Mutating a nanobody against a DUF1292 protein

The surface this nanobody covers, on a DUF1292 domain-containing protein from Paenibacillaceae, consists of a short strand, the loop leading into it and a neighbouring helical stretch. It is mostly acidic, with some aromatic and aliphatic side chains among the charges.

Target sequence: MNATILNAKMEHHADSGYVGQVQFTLESHKSTYEITFFSKKGRDWDYSLSFTKESGSEEELLAADALIEEDDELFDQLLDAVEAHMNK

Starting nanobody: EVQLVESGGGTVQPGGSLRLSCEVSGTVGRIYLSGWDRQAPGKQRELVATINSGGNPDYADSVKGRFAISRDKDKNTVYLEMNNLKPEDTAVYYCDVQIVDRAAYSVKTSWGQGTQVTVSS

All structures and binding effects described here are computed predictions, not measurements. Numbering is sequential along each chain rather than following an antibody scheme. Each candidate is made from the parent, the best design so far, and replaces it only if predicted to bind better. Mutations are always in the binder, and target residues are labelled as such.

1. Y32L+D96S+R102K. In CDR1, Y32 lies against target D76, L79, D80 and E83, hydrogen bonding to D80 and E83. In CDR3, D96 grazes target R43, while R102 contacts target E69 and pairs with D72. Following these mutations, the complex is predicted to be less stable. K102 keeps the salt bridge, S96 has no lasting contact, and L32 touches only target F75. Losing the tyrosine's contacts is a plausible cause, though this candidate does not isolate it.

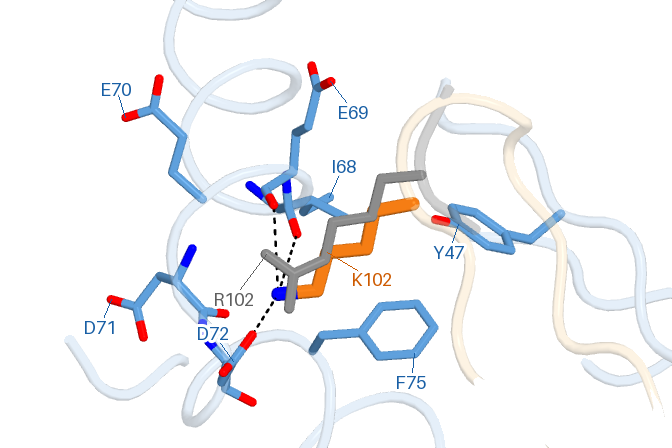
R102K near target E69, D72 and F75, with the old side chain gray, the new one orange and target residues blue. In every panel, a dashed line is a polar contact in that particular model; the description keeps to bonds found in a majority of the models.

2. Consider T109E, at a CDR3 threonine that hydrogen bonds to target D44 and the backbone of R43. It tends to leave predicted binding alone. The glutamate forms a salt bridge with target R43, but the hydrogen bonds go, as does binder K108's packing against target D44. Gains and losses seem to cancel.

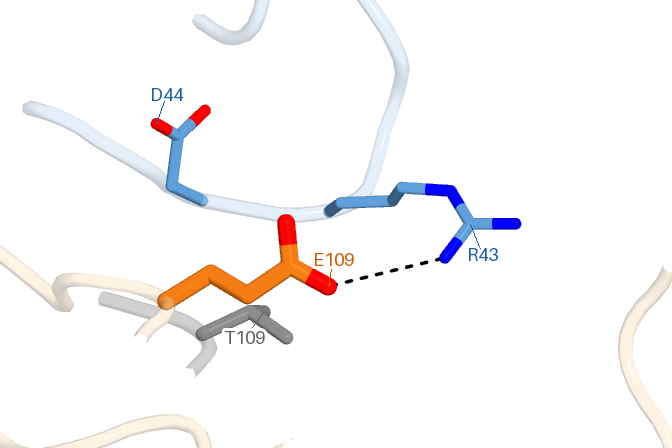
T109E beside target R43 and D44.

3. The binder receives R30I+R102A+S106L. R30 in CDR1 forms salt bridges with target D72 and D76, R102 also pairs with D72, and S106 in CDR3 skims the target strand. The predicted outcome is a steep decline. No reliable binding geometry emerges, so new contacts cannot be described. Stripping two arginines from an acidic surface is a reasonable suspect.

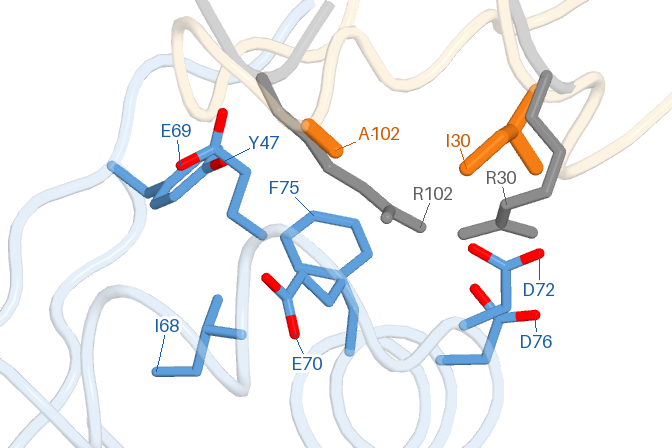
R102A and R30I laid onto the parent's pose, near target E69, D72 and D76.

4. Y32Q+S106G changes the tyrosine on the target helix and the serine that brushes target W45, D46 and Y47. With both in place, predicted binding falls sharply. The binder's position is too uncertain to read. Glutamine lacks the ring's packing surface and glycine may loosen CDR3, so either could contribute.

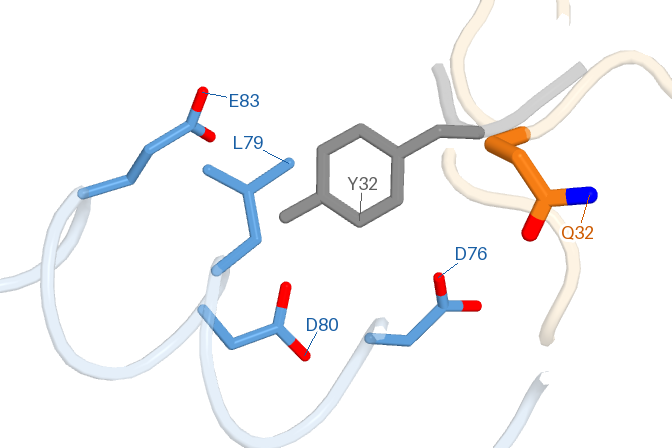
Y32Q laid onto the parent's pose, with target D76, L79, D80 and E83.

5. S53Y replaces a CDR2 serine that hydrogen bonds to target D76. If tested, it is expected to come out behind the parent. The tyrosine only grazes target D72 and D76, apparently giving up a short polar contact without finding useful packing.

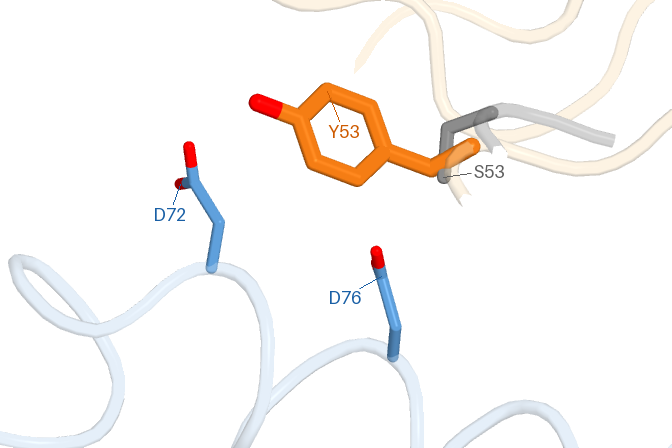
S53Y near target D72 and D76.

6. Y105F+S106D+K108W alters the part of CDR3 running along the target strand. Y105 packs and pairs backbones with target Y47 and hydrogen bonds to D65. S106 is peripheral, and K108 contacts target D44 and pairs with D46. This binder is predicted to be much looser than the parent, and its placement is unresolved. Removing a hydroxyl and a positive charge while adding an acid probably suits this acidic edge poorly.

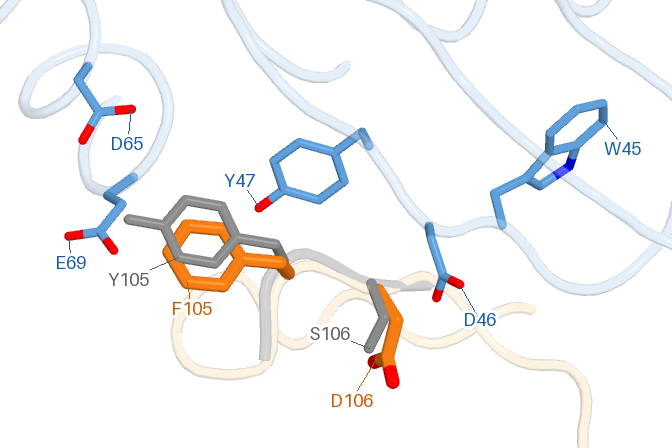
Y105F and S106D near target W45, D46, Y47 and D65.

7. R30G+Y105K+V107Y. R30 pairs with target D72 and D76, and Y105 contacts target Y47 and D65. V107 in CDR3 pairs backbones with target W45 and packs against W45 and F75. Following these mutations, the modelled complex is far less stable. There is no trustworthy structure to interpret, although lost contacts at 30 and crowding at 107 are both possible.

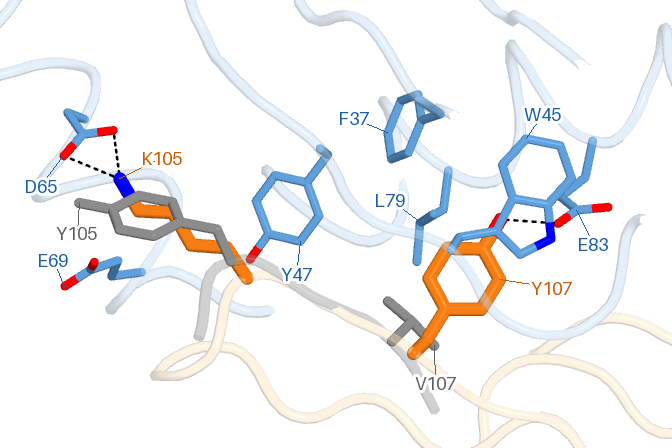
V107Y and Y105K near target W45, Y47 and D65.

8. Consider L33K+Y105R. L33 in CDR1 has no regular contact, while Y105 sits against target Y47 and hydrogen bonds to D65. The pair improves predicted binding and becomes the parent. K33 forms a salt bridge with target E83, and R105 forms one with target D65 while preserving the Y47 contacts. Binder K108 stops packing on target D44. Better charge matching probably explains the gain, but neither mutation can be credited alone.

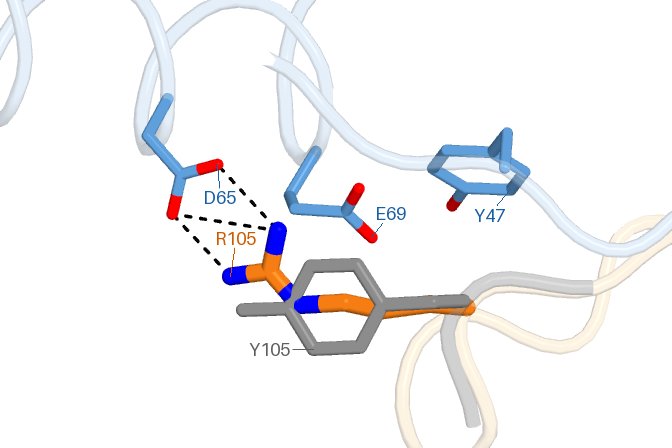
Y105R with target Y47, D65 and E69.

9. The binder receives S106D+T109V. S106 now rests against target D46, and T109 hydrogen bonds to target R43 and D44. The predicted outcome is essentially no change. D106 sits near the like-charged target D46, while V109 packs against target R43 and D44 and keeps the backbone bond to D44. Extra packing may offset the repulsion and the missing hydroxyl.

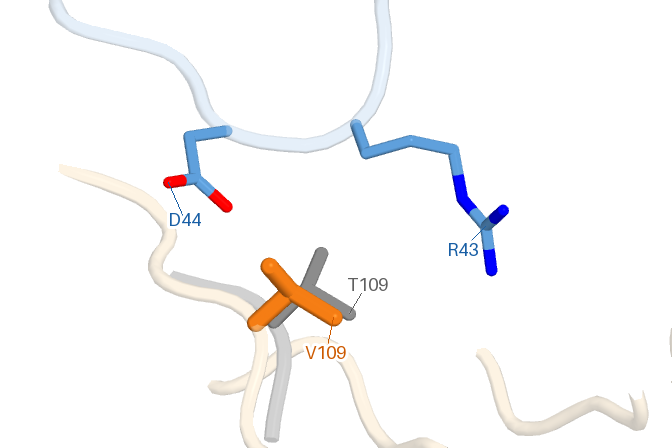
T109V beside target R43 and D44.

10. R30Y+G54K+K108R. R30 pairs with target D72 and D76, G54 in CDR2 has no steady partner, and K108 pairs with target D46. With these in place, predicted binding rises, and all three are carried forward. Y30 packs against target D72 and D76 and hydrogen bonds to D76, so a charge is evidently not essential here. R108 keeps the salt bridge, adding packing on target D44 and a hydrogen bond to the W45 backbone. K54 makes no lasting contact, and binder T109 loses its bond to target R43. The added packing may drive the shared gain.

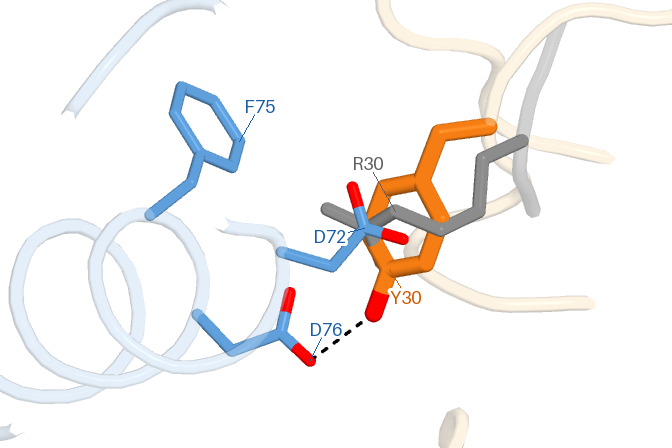
R30Y with target D72, F75 and D76.

11. Y32I+K33D+V107M changes the tyrosine bonded to target D80 and E83, the lysine paired with E83, and the valine against target W45 and F75. If tested, it is expected to finish far behind the parent. I32 touches only target L79, and D33 faces the like-charged E83. M107 reaches further, to target F37, Y47 and L79, and K54 gains a salt bridge with target D80, but binder D37 and T109 lose polar contacts with the target loop. The losses and repulsion apparently dominate.

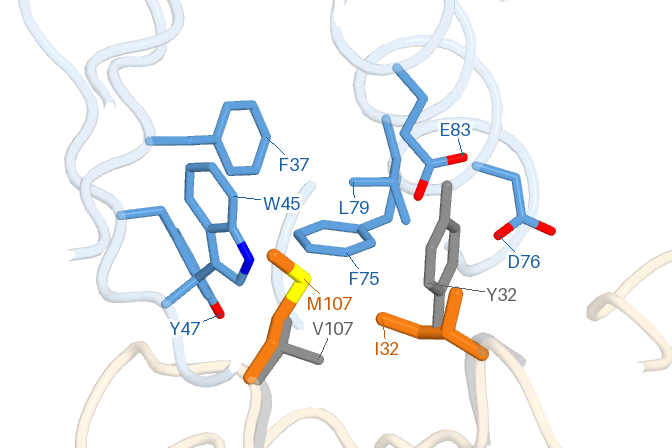
V107M and Y32I among target F37, W45, Y47, F75 and L79.

12. V100A trims a CDR3 valine that packs against target F75. This binder is predicted to be tighter than the parent and takes its place. Alanine still touches target F75, and binder Y30 and R102 now pack against it too. The smaller side chain probably lets them settle around the ring.

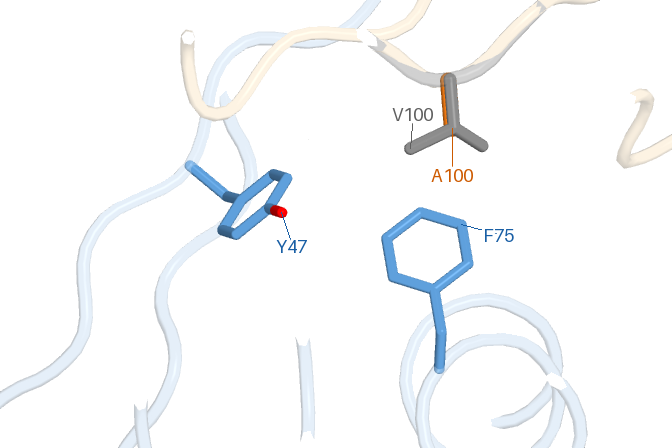
V100A near target Y47 and F75.

13. Y32G removes a side chain that now spans target F75, D76, L79, D80 and E83. Following this mutation, the complex is predicted to be much less stable. Glycine has no persistent contact, and new hydrogen bonds from binder Q98 to target E83 and binder T109 to target R43 do not compensate. As a lone mutation, this is good evidence that the side chain at 32 anchors the modelled interface.

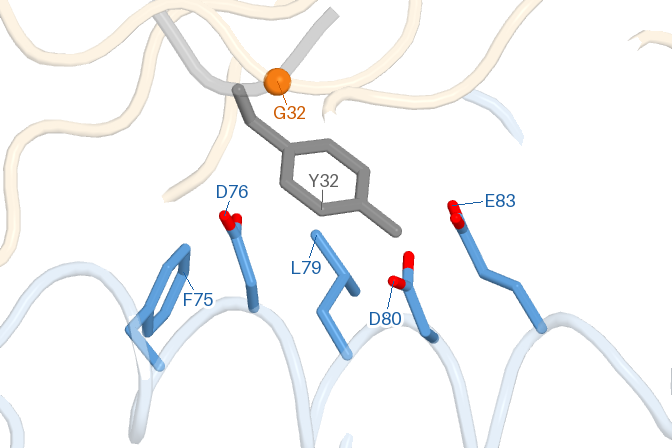
Y32G with target F75, D76, L79, D80 and E83.

14. Consider Y32K+V107I+R108W. Y32 covers the target helix, V107 packs against target W45 and F75, and R108 contacts target D44, W45 and D46. Together they worsen predicted binding. K32 pairs with target D80 but loses F75 and E83, while I107 packs more widely. W108 retains only the packing on target D44, and binder T109 loses its side-chain bond there. Again, extra hydrophobic contact seems unable to repay the losses.

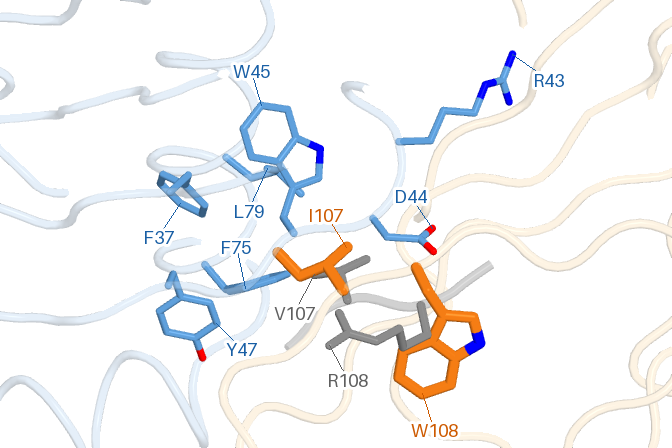
V107I and R108W near target D44, W45, Y47 and F75.

15. The binder receives Y32H+R108Q. Y32 hydrogen bonds to target D80 and E83, and R108 pairs with target D46. The predicted outcome is no real change. H32 packs against target F75, D76 and L79 and hydrogen bonds to D76, D80 and E83, suggesting that another polar ring can do tyrosine's job. Q108 loses the salt bridge, which is either dispensable here or offset by other contacts, including new hydrogen bonds from binder Q98 and T109.

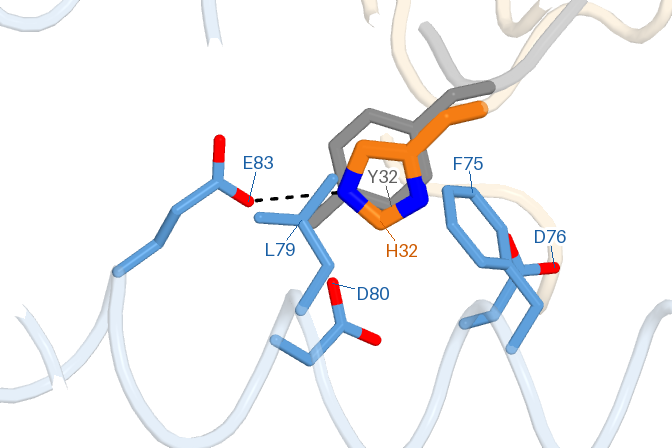
Y32H with target F75, D76, L79, D80 and E83.

16. Y30P+Y32R+R105A. Y30 covers target D72, F75 and D76, Y32 lies further along that helix, and R105 contacts target Y47 and D65. With these in place, predicted binding falls steeply. R32 forms salt bridges with target D76, D80 and E83, but P30 touches only target D72, A105 loses target D65, and binder A100 leaves target F75. Added charge pairs apparently cannot make up for these combined losses.

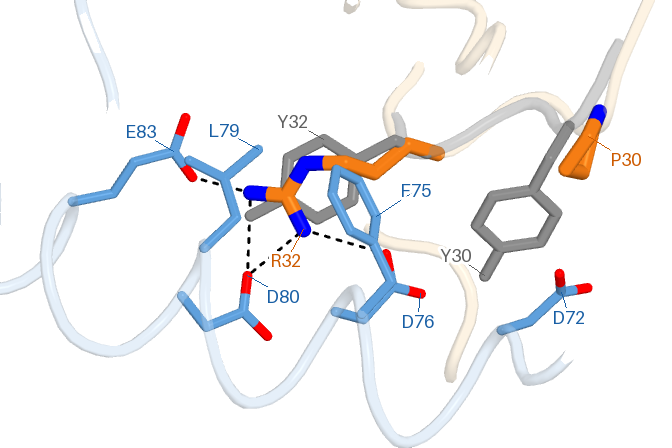
Y32R and Y30P along target D72, F75, D76, D80 and E83.

17. V107S+T109V changes the valine against target W45 and F75 and the threonine bonded to target D44. If tested, it is expected to trail the parent. Both backbone bonds survive, but S107 loses the aromatic packing, V109 loses the side-chain hydrogen bond, and binder Q98 lets go of target R43. Since T109V appears in the neutral candidate 9, V107S is the likelier cause, although the background differs.

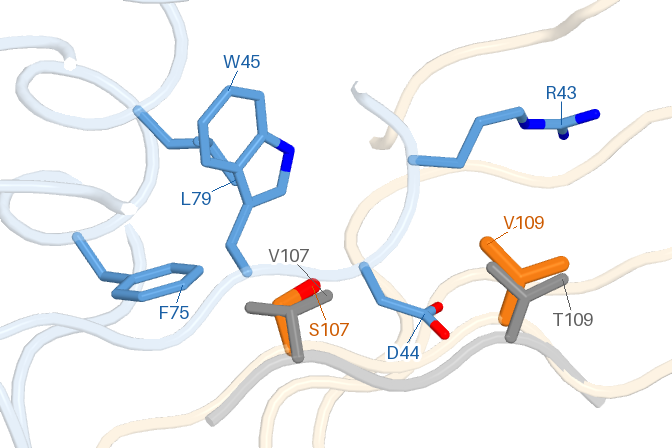
V107S and T109V near target R43, D44, W45 and F75.

The best design is candidate 12, which carries R30Y+L33K+G54K+V100A+Y105R+K108R. It is predicted to bind far better than the start, with a confidently modelled interface.

Final nanobody: EVQLVESGGGTVQPGGSLRLSCEVSGTVGYIYKSGWDRQAPGKQRELVATINSKGNPDYADSVKGRFAISRDKDKNTVYLEMNNLKPEDTAVYYCDVQIADRAARSVRTSWGQGTQVTVSS

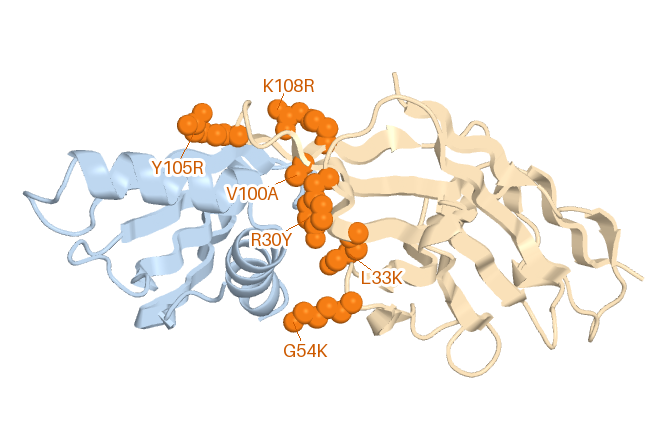
The final complex, with the target pale blue, the binder pale orange and side chains that differ from the start as orange spheres.

On the target helix, the predictions favor a hydrogen-bonding ring at binder 32, either tyrosine or, in the one combination tried, histidine. They also favor tyrosine at 30, serine at 53 beside target D76, and a small alanine at 100 against target F75. Along the strand, binder 105 and 107 pair backbones with target Y47 and W45. Valine suits 107, and no candidate with a larger or more polar residue there matches its parent.

The favored design places positive side chains at binder 33, 102, 105 and 108, facing target E83, D72, D65 and D46 respectively, though 108 appears negotiable. Binder D37 and D96 meet the positive target R43, and 109 tolerates some variation. The predictions argue against removing the ring at 32, placing an acid opposite target E83, putting a bulky ring at 53, or giving up well-fitted packing simply to add salt bridges.